Mutation trials on a nanobody against a nitrite reductase small subunit

The target was the nitrite reductase (NADH) small subunit from Actinomycetes.

Target sequence: MTLLHDICVWTNACAYDHLLPGRGVGVLLDDGSQAALFRLDDGSLYAVGNVDPFSGAAVMSRGIVGDRAGRVTVQSPILKQAFSLEDGSCLDDPAVSVPVYAVRVTADGLVQVGRDFQERIA

Starting nanobody, numbered sequentially along the chain: QVQLVESGGGSVQAGGSLRLSCAASGYTLSNYIVAWFRQAPGKGDERVAVINTLYGVTNYADSVKGRFTISQDNAKNTVYLQMNSLKPEDTALYYCASQRNNSGSSGKVNWGQGTQVTVSS

Structure prediction before any mutation:
Amino acid sequence: MTLLHDICVWTNACAYDHLLPGRGVGVLLDDGSQAALFRLDDGSLYAVGNVDPFSGAAVMSRGIVGDRAGRVTVQSPILKQAFSLEDGSCLDDPAVSVPVYAVRVTADGLVQVGRDFQERIA
Amino acid sequence: QVQLVESGGGSVQAGGSLRLSCAASGYTLSNYIVAWFRQAPGKGDERVAVINTLYGVTNYADSVKGRFTISQDNAKNTVYLQMNSLKPEDTALYYCASQRNNSGSSGKVNWGQGTQVTVSS
Repeated sequence: MTLLHDICVWTNACAYDHLLPGRGVGVLLDDGSQAALFRLDDGSLYAVGNVDPFSGAAVMSRGIVGDRAGRVTVQSPILKQAFSLEDGSCLDDPAVSVPVYAVRVTADGLVQVGRDFQERIA
Repeated sequence: QVQLVESGGGSVQAGGSLRLSCAASGYTLSNYIVAWFRQAPGKGDERVAVINTLYGVTNYADSVKGRFTISQDNAKNTVYLQMNSLKPEDTALYYCASQRNNSGSSGKVNWGQGTQVTVSS
């Protein structure tokens, strides 16, 4: 049968060592999308959409990283809604979410943010 | 029912040109990332061009930069790939995909079936 398409397109962000725990940076993808990239205290990386869906402002990279009921979150710096860094869902409004982007670190220590193009089996 | 359909493929001599079309039905391409990929025999997939239909941002693989142009025609709900100065190395199955701007990696991707391009020397 036909193989699944699973293509990820990577954009260079920054050196891993330039990320501070609990801090975010904005990343402009080569397709015009804007991501917010975070490093947590345990060294793990997450990337979500940088546009706050409640305010429309591209500010999520300046949000406060935290934890809420065992889920890692970023809280908008403007309107204080919290979003899961794992799946993008808003913990304060289940009808709202932000996009989630792939993240990796190359052998040379460069962090890359990716957009996956996945085919789902119908 | 949503669909994304490619057309315009075929055989051409090296140095020639082709224009591929990626036409959407059942939805409007006005707020999408639309990309052209190709798969040559025995090789992995390569994104050759991308357009953000909302912002007009375009980008190209180094292998096609300067020869290929991606564009949109909102009235026809279609994205085009103009391929000039074709080389035998451009021989591949070309296919397009669309994904909403705000969906990221978890968003649904609409894939086309592909159109074959063969460039002979």

All structures and binding outcomes described here were computed, and none is an experimental finding.

The first trial made I33H in the binder's CDR1, where isoleucine packed against target Asp31. Computed against the starting design, the mutation was strongly negative for binding. The variant could not be placed reliably on the target, perhaps because a polar ring fitted poorly where an aliphatic side chain had sat.

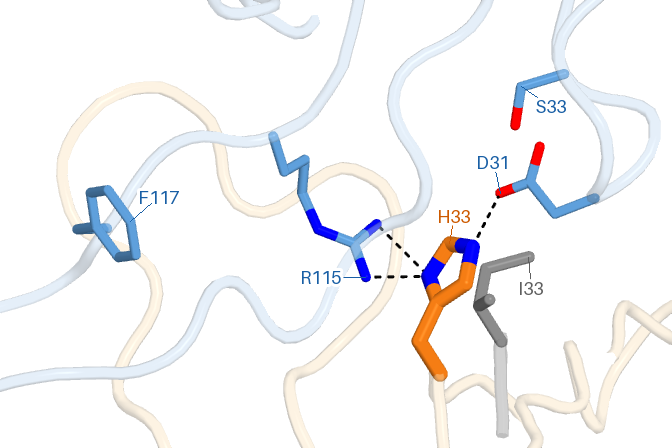
I33H near target Asp31, Ser33, Arg115 and Phe117, with the old side chain gray, the new one orange and target residues blue. Throughout, dashed lines are the polar contacts of just the one model drawn; some don't hold up in repeat predictions, and the text doesn't count them.

Trial 2 made N101H in CDR3, where asparagine grazed target Ser33, Tyr101 and Arg115. With this mutation applied, predicted binding fell sharply. No dependable pose emerged, and the ring may have been too bulky or rigid beside Arg115.

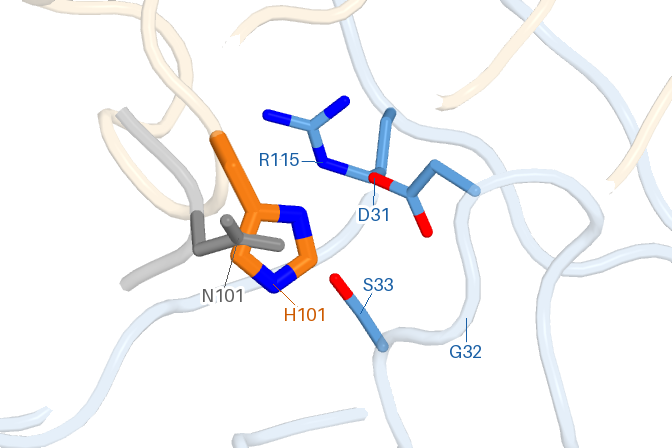
N101H near target Asp31, Gly32, Ser33 and Arg115.

Trial 3 made Q99E in CDR3. The glutamine hydrogen-bonded to target Arg115 and the backbone of Asp116. Benchmarked against the running best, still the starting design, the variant ranked lower for predicted binding. Its pose was uncertain. Glutamate keeps the shape of glutamine but cannot donate a hydrogen bond, and its charge may have been unwelcome near Asp116.

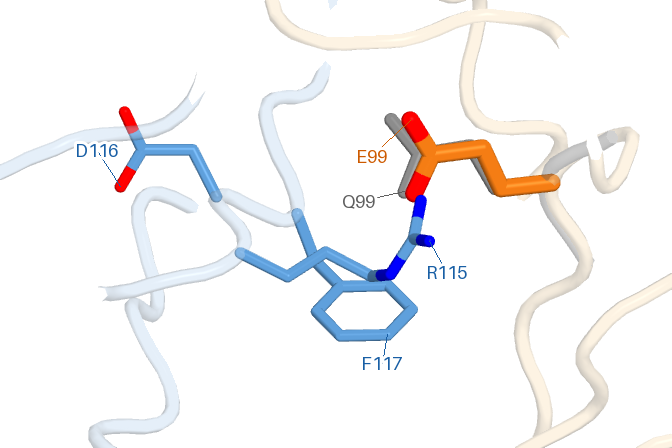
Q99E overlaid on the earlier pose, with target Arg115, Asp116 and Phe117.

Trial 4 made I33V + Q99F, altering the residues that met target Asp31 and the Arg115–Asp116 segment, respectively. The computed effect on binding was strongly negative, and no reliable complex resulted. Valine offers less packing surface and phenylalanine cannot form glutamine's hydrogen bonds, so either could have been responsible.

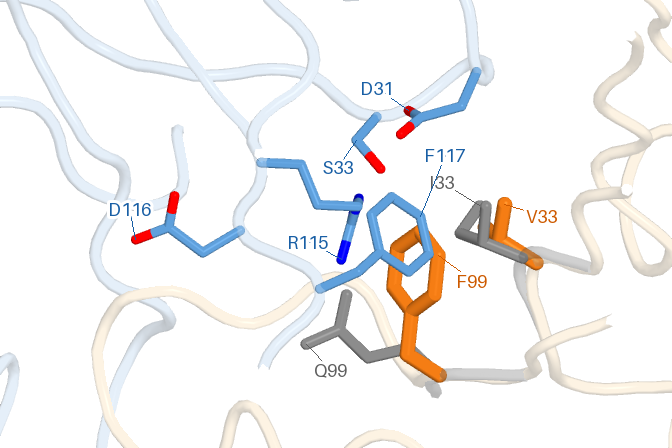
I33V + Q99F overlaid on the earlier pose, with target Asp31, Ser33, Arg115, Asp116 and Phe117.

Trial 5 made N59S in CDR2, where asparagine hydrogen-bonded to the backbone of target Asp30. Once serine was substituted, predicted binding dropped steeply. The placement became uncertain, possibly because serine was too short to reach that backbone.

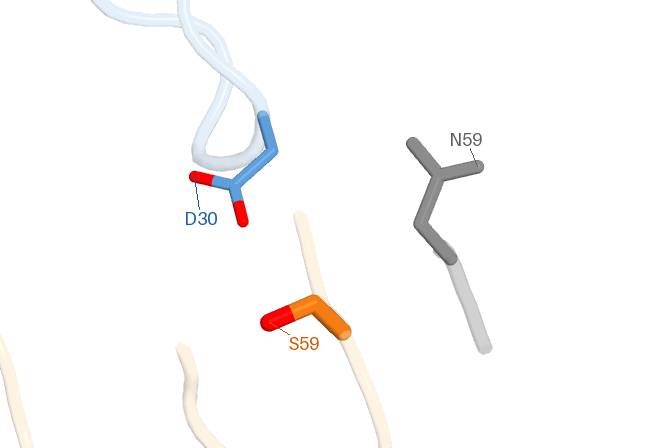
N59S beside target Asp30.

Trial 6 made N102T in CDR3, where asparagine only brushed target Pro99. The variant ranked higher than the running best for predicted binding and replaced it. Thr102 lightly touched target Ser97, Val98 and Pro99, while binder Val57 gained packing against target Asp31. These light contacts explained little, though the branched threonine may have steadied the loop.

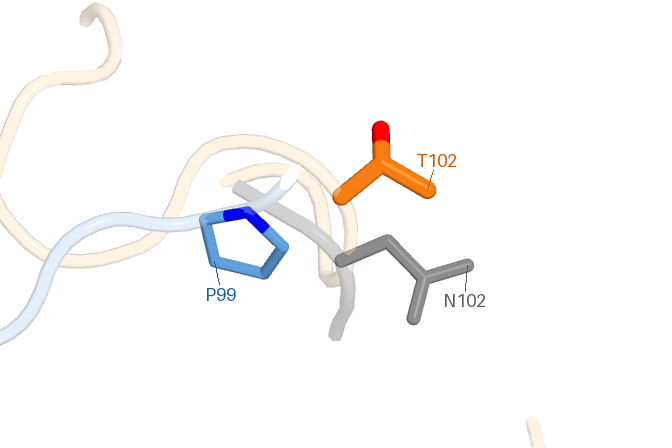
N102T beside target Pro99.

Trial 7 made N101E on the N102T design, in which Asn101 lay loosely against target Ser33, Pro99 and Tyr101. Computed against the running best, the mutation was positive for binding and was carried forward. Glu101 hydrogen-bonded to target Ser33. A flexible, acidic side chain probably suited this site near target Arg115 better than histidine had.

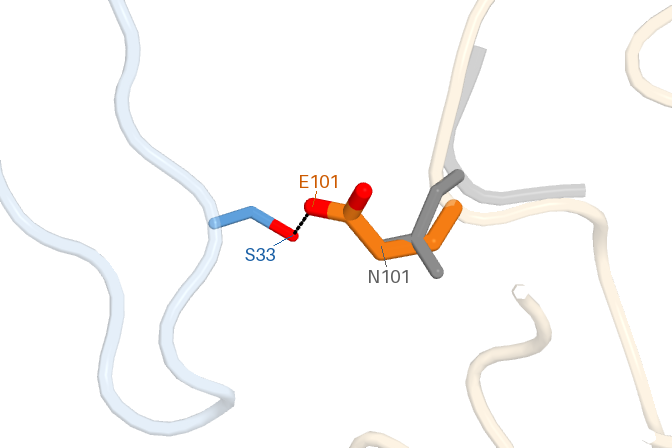
N101E beside target Ser33.

Trial 8 made V50A + Y55D in CDR2. Val50 packed against target Asp31, and Tyr55 skimmed Gly32. With both applied, predicted binding fell far below the running best, and no trustworthy pose was found. Lost packing or added negative charge near target Asp30 and Asp31 could have been the cause, but the two were not separated.

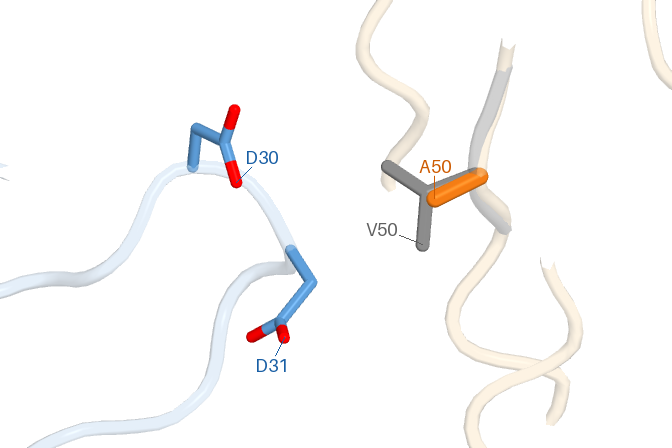
V50A, from V50A + Y55D, overlaid on the earlier pose with target Asp30 and Asp31.

Trial 9 made T102D, replacing the threonine that lightly touched target Pro99. The variant ranked far below the running best for predicted binding and could not be positioned with confidence. Since both asparagine and threonine had fared better, a negative charge beside the nonpolar proline and binder Glu101 was a plausible cause.

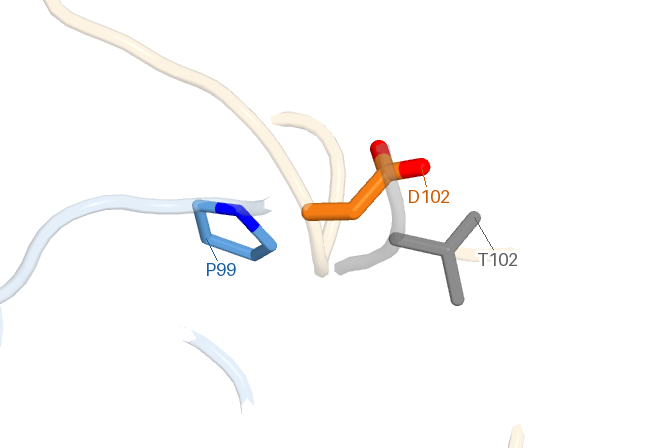
T102D overlaid on the earlier pose, with target Pro99.

Trial 10 made S103Y + V109T in CDR3, where Ser103 packed against target Ser97 and Val109 against Phe117. The pair was computed to be positive for binding and joined N101E + N102T in the running best. Tyr103 packed against target Pro53, and Thr109 hydrogen-bonded to the backbone of Gln118. Aromatic rings pack well on proline, and threonine adds a hydroxyl to a valine-like shape, so either or both may have helped.

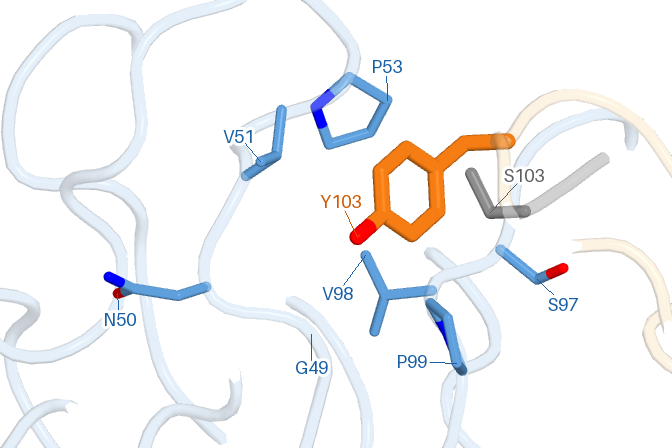
S103Y, from S103Y + V109T, with target residues including Pro53, Ser97 and Pro99.

Trial 11 made T58R in CDR2, where threonine had only marginal contact with target Asp30. With arginine in place, predicted binding stayed about level, and the mutation was not kept. Arg58 made no lasting target contact, which probably explained the indifference. Elsewhere, binder Tyr55 gained packing on target Gly32, while binder Asn59 lost packing on Asp30.

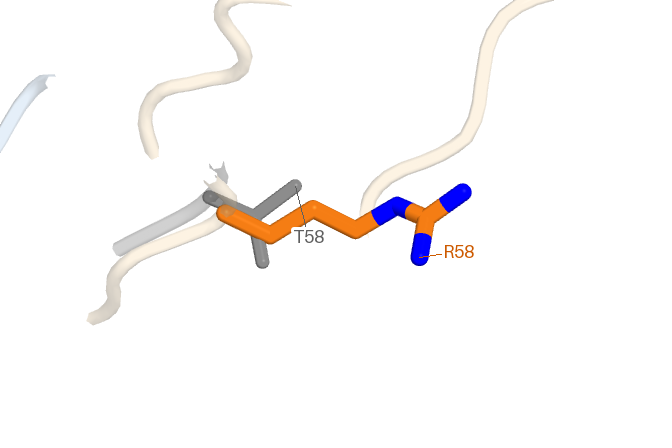
T58R, with no target residue close enough to be drawn.

Trial 12 made T58R + R100P. Binder Thr58 grazed target Asp30, and Arg100 in CDR3 grazed target Arg115. Benchmarked against the running best, the variant ranked much lower for predicted binding and lacked a reliable pose. Because T58R alone had been neutral, the proline was the likely cause, perhaps by distorting the loop between binder Gln99 and Glu101.

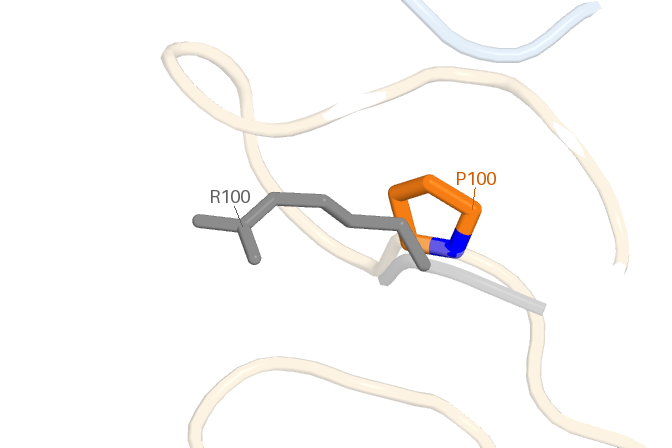
R100P, from T58R + R100P, with no target residue close enough to be drawn.

Trial 13 made I33D + S105H. Binder Ile33 now packed against target Asp31 and Arg115, while Ser105 in CDR3 brushed target Ser97. The computed effect on binding was strongly negative, with no settled pose. Aspartate may have sacrificed packing and repelled target Asp31, although a contribution from His105 could not be excluded.

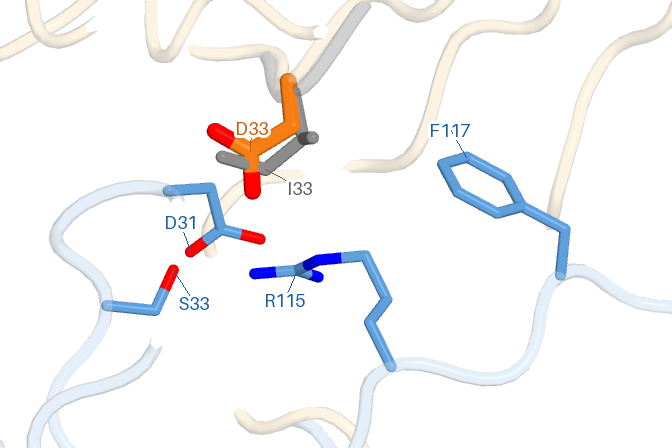
I33D, from I33D + S105H, overlaid on the earlier pose with target Asp31, Ser33, Arg115 and Phe117.

Trial 14 made A97M at the base of CDR3, where alanine packed against target Phe117. With this mutation applied, predicted binding went down sharply. Met97 still packed against Phe117, but binder Ala35 no longer did, suggesting that the longer side chain crowded the space occupied by the ring.

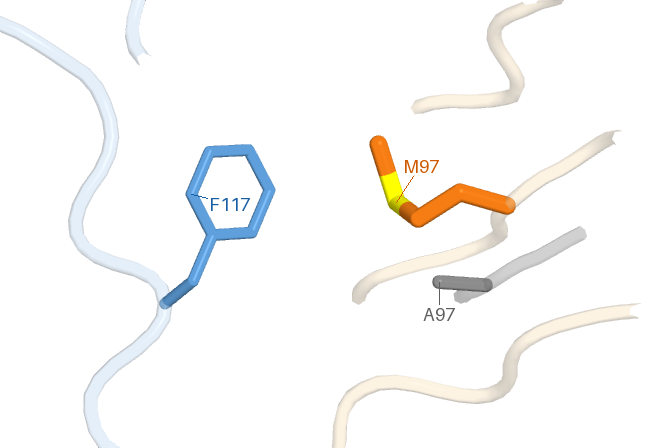
A97M beside target Phe117.

Trial 15 made Q99R, replacing a glutamine that hydrogen-bonded to target Arg115 and packed against Arg115 and Phe117. The variant ranked far below the running best for predicted binding, and its pose was unreliable. Extra length and repulsion from Arg115 were likely reasons. Together with Q99E, this suggested a preference for a neutral amide.

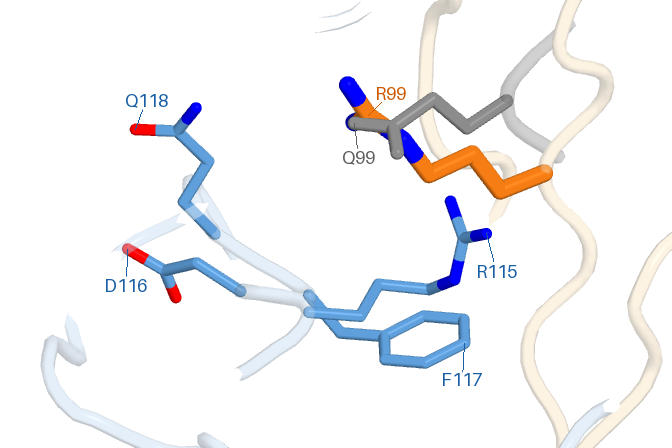
Q99R near target Arg115, Asp116, Phe117 and Gln118.

The best design overall came from trial 10 and carried N101E + N102T + S103Y + V109T. It ranked far above the start for predicted binding and had a confidently modelled interface, in which Glu101 also formed a salt bridge with target Arg115.

Final sequence: QVQLVESGGGSVQAGGSLRLSCAASGYTLSNYIVAWFRQAPGKGDERVAVINTLYGVTNYADSVKGRFTISQDNAKNTVYLQMNSLKPEDTALYYCASQRETYGSSGKTNWGQGTQVTVSS

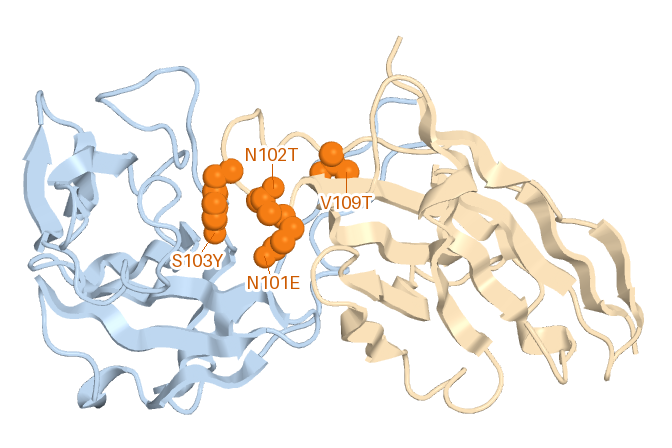
The final complex, with the target pale blue, the binder pale orange and side chains that differ from the start as orange spheres.

The predictions favored a binder that enclosed target Phe117 with small residues, Ala35 and Ala97, and aromatic ones, Phe37 and Trp111. At target Asp30–Gly32, they favored aliphatic packing from binder Ile33, Val50 and Val57, backbone hydrogen bonds from Asn52 and Asn59, and a salt bridge from Arg47, though several of these positions were never varied. Target Arg115 and Ser33 were best served by neutral Gln99 and acidic Glu101. Threonine was preferred at binder position 102, and Tyr103 and Thr109, favored as a pair, reached target Pro53 and the Gln118 backbone. The predictions argued against bulk at binder position 97, either charge at 99, histidine at 33 or 101, aspartate at 102, a shortened side chain at 59 and, probably, proline at 100.